# Reshaping a minibinder for a bacterial exonuclease domain

Target, an exonuclease domain-containing protein from a Saprospiraceae bacterium: MAYIIIDLEATCWNPNSVQYEQEIIEIGAVYLDSFLTPVKQFSKLVRPVKNPQISLYCKQLTGLQQIDLDKAKDFKFVIEAFLDWSSHQENNGVFYTWGSKDLKLIKDDCRNHRMDCDWINGLVDLKPQYAKIKNLPKPVGLDKALKIENIEFEGGRHRALPDASNLAKLFIKLFEHWDK

Starting design, a 65-residue minibinder: SEQQRIADLQQGDNELQAAVALLQKGRVAESKAKYVGLVDFFAKTDNPFAKDILRQFRQKVAKLQ

The binding site centered on a target helix carrying L56, Y57, K59 and Q60, flanked by loops that presented N14, Y20, Q53 and S55. The binder gathered L9, F42, I53 and F57 around target L56, while its first helix also reached the loops. All structures and binding effects described here were computed, not measured.

Each step was compared with the parent sequence, meaning the best design up to that point.

## Step 1: F49G

F49, in the binder's third helix, rested against target Q60. Replacing it with glycine sent predicted binding far below that of the parent sequence. No reliable complex emerged. Glycine removes the side chain and tends to loosen helices, and either effect may have mattered.

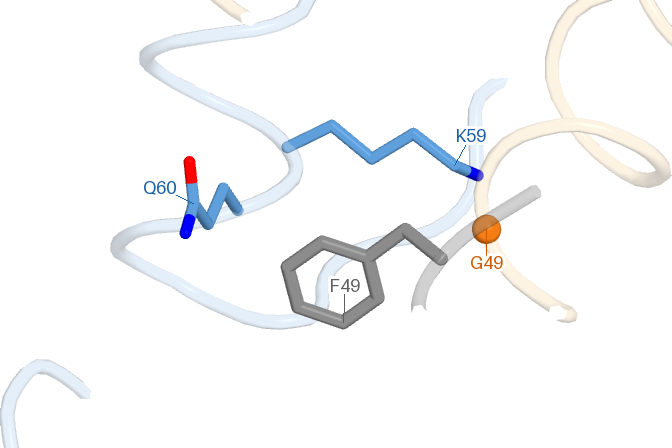
F49G overlaid on the parent's pose, with the old side chain in gray, the new residue in orange and target K59 and Q60 in blue. In every panel, a dashed line is a polar contact in that particular model; the text goes by what most predictions agree on, which may be fewer bonds.

## Step 2: F49E

The same binder ring beside target Q60 became glutamate. With this change, the modelled complex was much weaker. The binder could not be placed with confidence. Glutamate suits helices, so the loss of nonpolar bulk seemed a likelier explanation than flexibility alone.

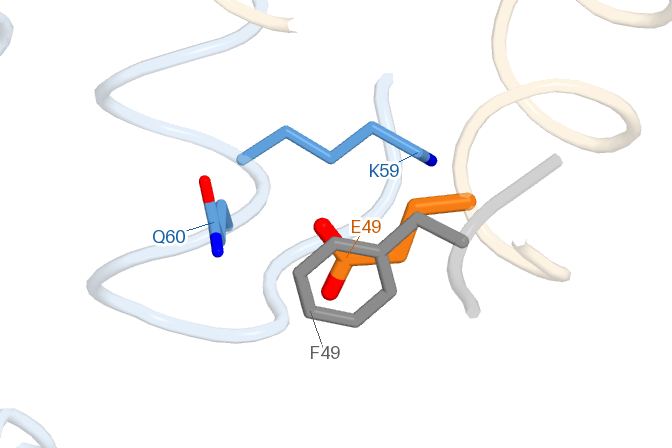
F49E overlaid on the parent's pose, beside target K59 and Q60.

## Step 3: L16Q, A29E and F49E

Binder L16 lay against target Q53 and F49 against Q60, while A29 had no lasting target contact. Predicted affinity for the L16Q, A29E and F49E variant went down.

Binder Q16 hydrogen-bonded to target Q53 and the backbone of I54, E49 leaned on target Q60, and E29 stayed out of contact. The loss was milder than with F49E alone, suggesting that one or both accompanying changes partly compensated.

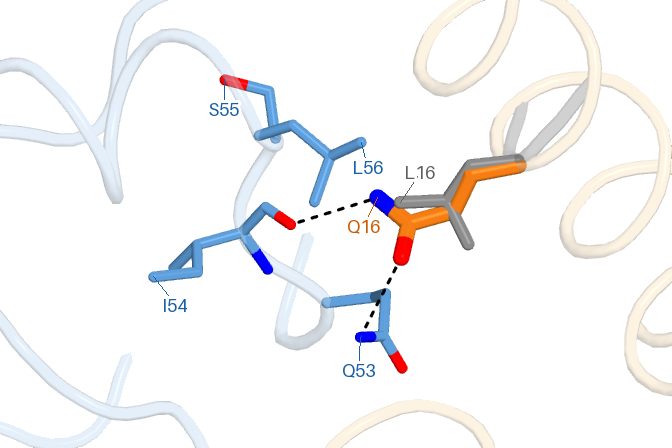
L16Q with target Q53, I54, S55 and L56.

## Step 4: D13S

D13, in the binder's first helix, sat against target S55 and L56 and hydrogen-bonded to the backbone of L56 and Y57. Serine here took predicted binding far below the parent's. No dependable pose remained. Aspartate is well suited to the exposed backbone NH groups at the start of a helix, and the shorter, neutral serine probably could not fill that role.

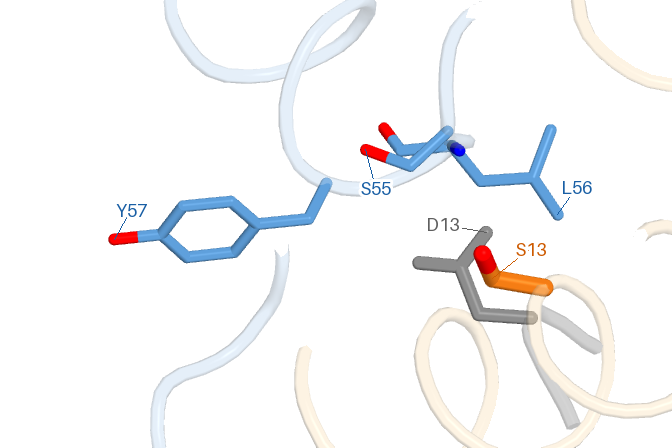
D13S overlaid on the parent's pose, with target S55, L56 and Y57.

## Step 5: N14D, F49Y and D52S

Binder N14 grazed target S17, F49 contacted Q60, and D52 brushed K59 and Q65. When N14D, F49Y and D52S were introduced, the computed complex was weaker.

Binder Y49 kept the contact with target Q60 and added a hydrogen bond to its backbone, while S52 hydrogen-bonded to target K59. These added bonds did not explain the decline, and no single change could be blamed.

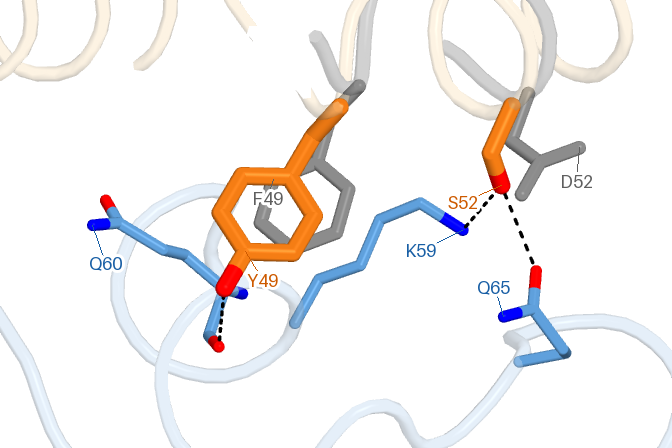
F49Y and D52S with target K59, Q60 and Q65.

## Step 6: N14S

Binder N14, in the first helix, only skimmed target S17. Predicted affinity for the N14S variant fell sharply. The binder's placement became uncertain, an effect that so faint a contact did not account for.

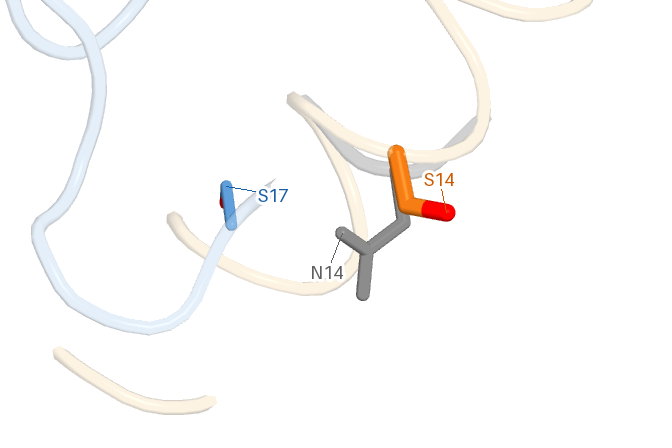
N14S on the binder, near target S17.

## Step 7: D52M

D52, in the binder's third helix, lay just within reach of target K59 and Q65. Methionine there left predicted binding far lower than the parent's. The variant had no convincing pose, perhaps because a greasy side chain suited this polar edge poorly.

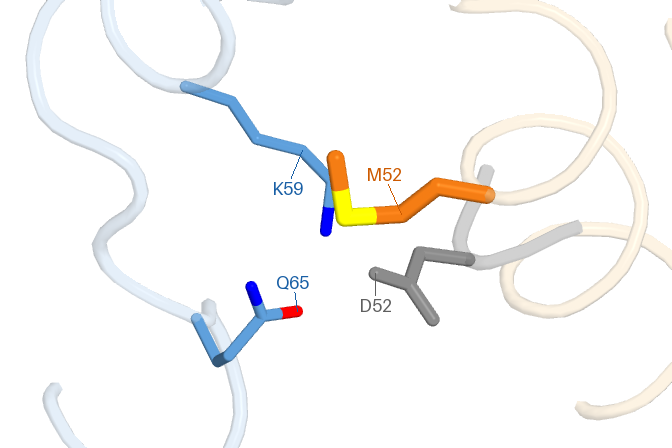
D52M near target K59 and Q65.

## Step 8: Q10F, D13N and Y35N

Binder Q10 hydrogen-bonded to target N14, D13 held the target backbone at L56 and Y57, and Y35 in the second helix grazed target Q53. With Q10F, D13N and Y35N, the modelled complex was weaker.

The binder adopted a different pose. Its F10 nestled among target V30, P38, S165, A168 and K169, and its N13 hydrogen-bonded to target Q41. Altering the polar anchors while adding an aromatic ring may have favored this other surface.

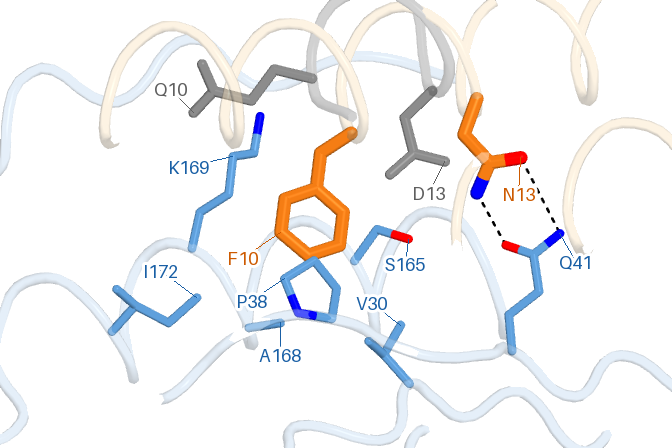
Q10F and D13N, with the old binder overlaid on the new pose, near target V30, P38, Q41, S165, A168 and K169.

## Step 9: D52L

Leucine replaced binder D52, at the fringe of target K59 and Q65. Predicted affinity dropped steeply. As with methionine, no trustworthy pose was found, strengthening the inference that this position needed a polar side chain.

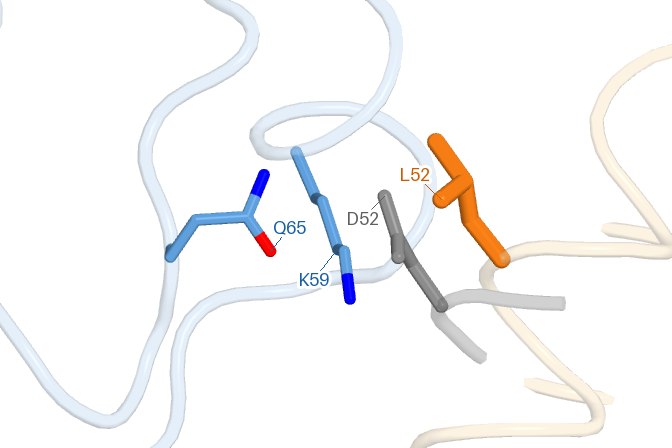
D52L near target K59 and Q65.

## Step 10: Q17K

Q17, in the binder's first helix, hydrogen-bonded to the backbone of target V18 and lay against Y20. Changing it to lysine put computed binding far below the parent's. The binder had no well-defined placement. Lysine cannot accept hydrogen bonds as an amide can, and its charge may have been costly against this loop.

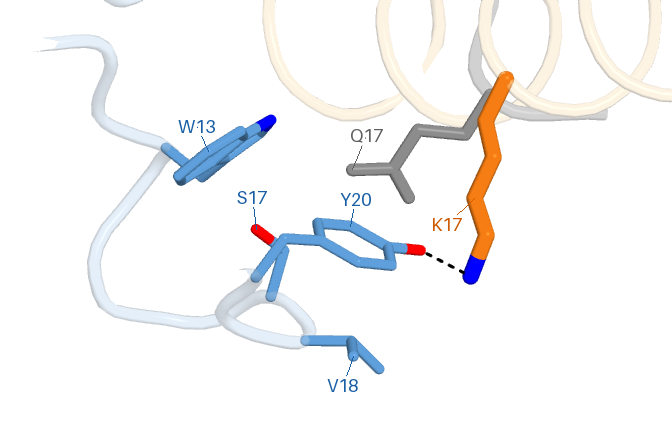
Q17K with target W13, S17, V18 and Y20.

## Step 11: L9F

L9, in the binder's first helix, fitted against target L56 and Q60. When phenylalanine was introduced, the predicted complex was much weaker. No reliable arrangement survived. Both residues are hydrophobic, so the ring's greater size and rigid shape were the likely problem.

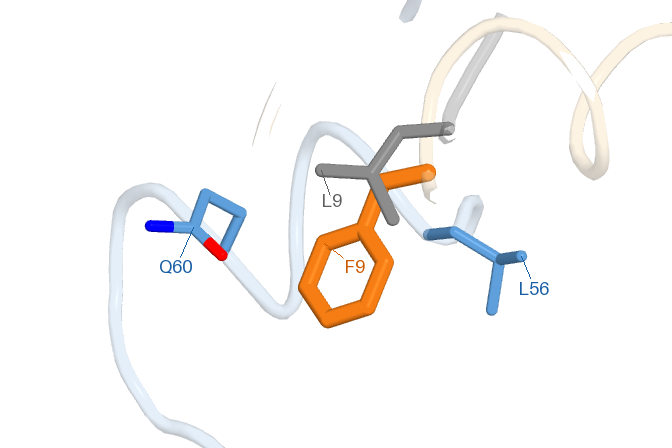
L9F with target L56 and Q60.

## Step 12: Q56E

Q56, in the binder's third helix, made only glancing contact with target Q53, K59 and Q66. Predicted affinity for the Q56E variant went up, and it became the parent sequence.

Binder E56 formed a salt bridge with target K59, hydrogen-bonded to Q53 and settled against Q66. Glutamate has nearly the shape of glutamine, so adding a negative charge opposite the lysine probably drove the gain.

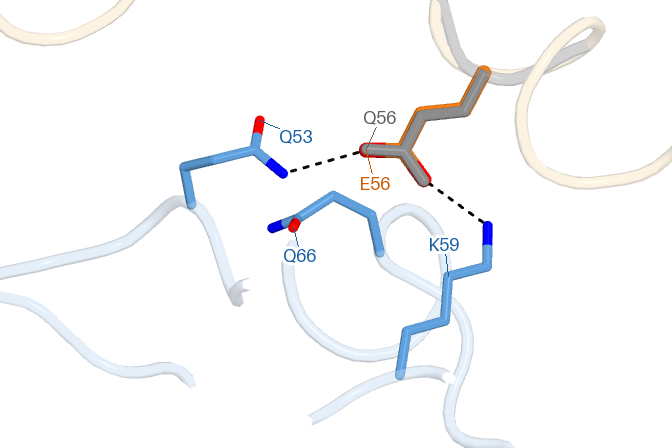
Q56E with target Q53, K59 and Q66.

## Step 13: Q17Y

Tyrosine replaced binder Q17, which had contacted target Y20 and the V18 backbone. Predicted binding rose relative to the parent, and the change was carried forward alongside Q56E.

The ring lay against target W13, Y20, Q53 and S55, and the residue hydrogen-bonded to W13 and the backbone of Q53 and S55. Tyrosine appeared to bridge the two loops, offering a broad surface to their aromatic residues and an uncharged polar tip for hydrogen bonding.

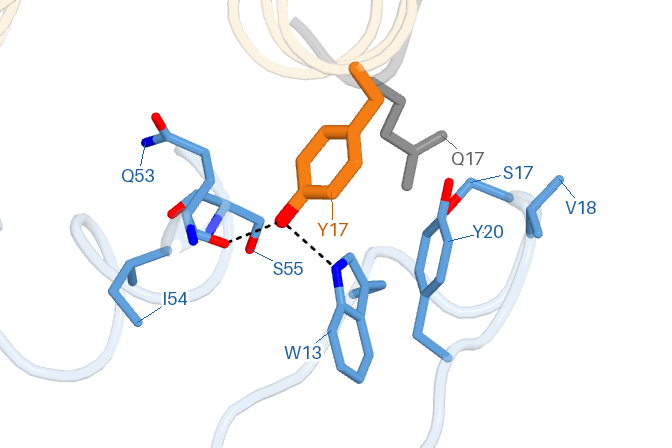
Q17Y with target W13, V18, Y20, Q53 and S55.

## Step 14: D13L, L16V and Y17Q

Binder D13 gripped the target backbone at L56 and Y57, L16 touched Q53 and L56, and Y17 spanned the loops around W13 and S55. With D13L, L16V and Y17Q, the modelled complex was far weaker.

Its pose could not be established. Undoing the tyrosine probably contributed, and leucine cannot make aspartate's side-chain hydrogen bonds, but the three effects could not be separated.

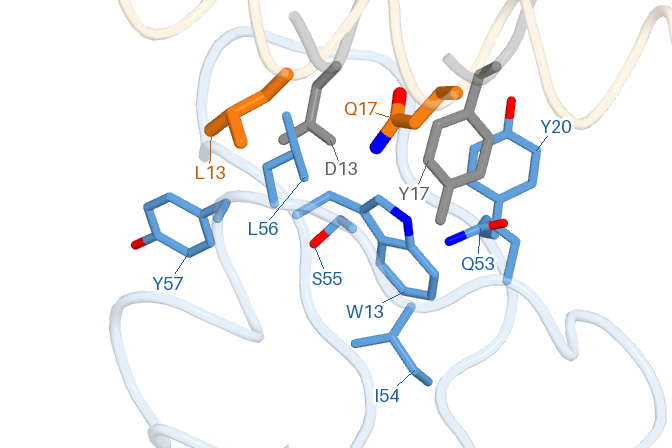
Y17Q and D13L overlaid on the parent's pose, with target W13, Y20, Q53, S55, L56 and Y57.

## Step 15: D8E, F49L and D52Q

Binder D8 had no stable target contact, F49 now rested on target K59 and Q60, and D52 grazed Q65. Predicted affinity for the D8E, F49L and D52Q variant went up, so all three changes joined the parent sequence.

Binder L49 kept the ring's partners, Q52 made fuller contact with target Q65, and E8 remained uninvolved. Binder F57 lost contact with target L56. Leucine may have supplied enough nonpolar surface while glutamine added polar reach, though none of the changes was tested alone.

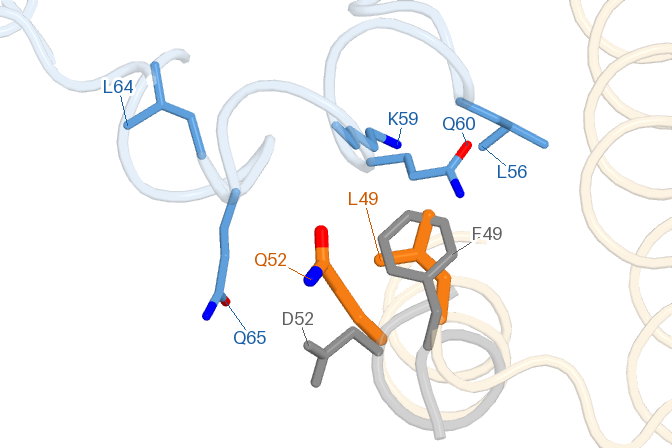
F49L and D52Q with target L56, K59, Q60, L64 and Q65.

## Step 16: L16H

L16, in the binder's first helix, pressed against target Q53 and L56. Histidine here brought predicted binding far below the parent's.

Binder H16 retained target Q53 but lost L56. Binder E56 also let go of target Q53 and Q66, although Q52 gained a hydrogen bond to target Q65. The polar ring probably fitted poorly beside the target leucine and unsettled its neighbors.

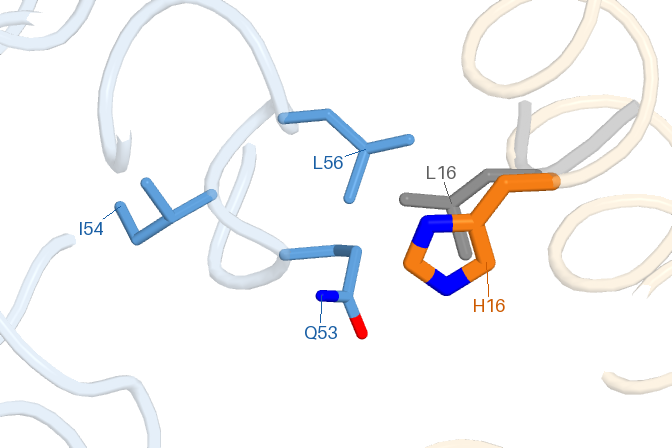
L16H with target Q53, I54 and L56.

## Step 17: L49N

Binder L49 lay along target K59 and Q60. When asparagine was introduced, the computed complex was weaker.

N49 scarcely reached target Q60. Binder L9 lost contact with target L56 as F57 regained it, and binder E56 lost target Q53 and Q66. A small polar amide probably could not cover the carbon stems of target K59 and Q60 as leucine had.

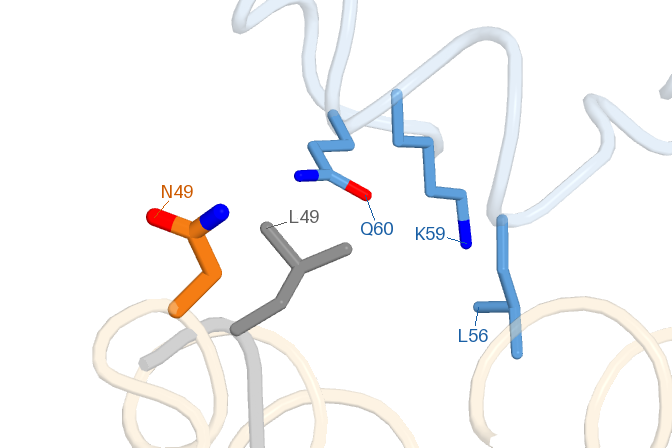
L49N with target L56, K59 and Q60.

## Step 18: L49E

Glutamate replaced binder L49, which contacted target K59 and Q60. Predicted affinity fell a long way.

E49 only brushed target Q60, and binder E56 lost its hydrogen bond to target Q53. The new glutamate formed no salt bridge with target K59, again suggesting that this position called for nonpolar surface despite the nearby charge.

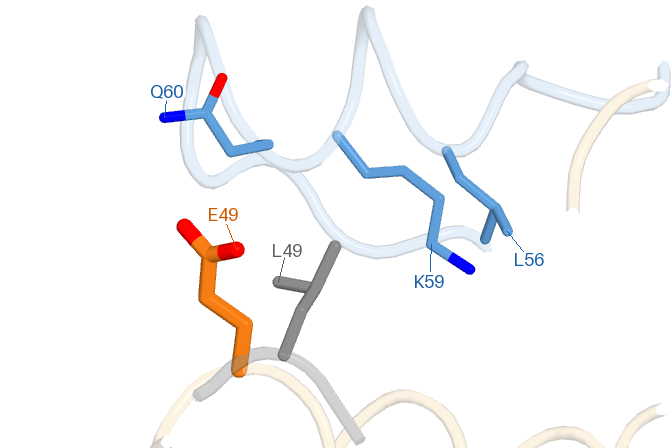
L49E with target L56, K59 and Q60.

## The final design

The best design came from step 15. It carried D8E, Q17Y, F49L, D52Q and Q56E, was predicted to bind far better than the start, and had a confidently modelled interface.

Final sequence: SEQQRIAELQQGDNELYAAVALLQKGRVAESKAKYVGLVDFFAKTDNPLAKQILREFRQKVAKLQ

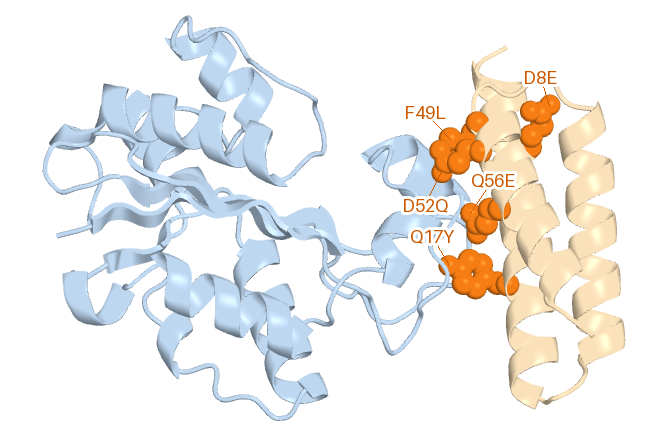
The final complex, with the target in pale blue, the binder in pale orange and side chains that differ from the start as orange spheres.

## What this target wants from a binder

The predictions favored a hydrophobic cradle around target L56, built from binder L9, L16, F42 and I53, with nonpolar L49 covering target K59 and Q60. Fit appeared to matter, since phenylalanine at 9 and histidine at 16 were both costly.

Around that core, they favored specific polar partners: binder D13 for the backbone at the start of the target helix, Y17 between the target's W13 and S55 loops, and negatively charged E56 opposite target K59. Binder Q52 suited the edge near target Q65, though its own contribution was not isolated.

The predictions argued against glycine, asparagine or glutamate at binder position 49, greasy residues at 52, lysine at 17, and serine at 13 or 14.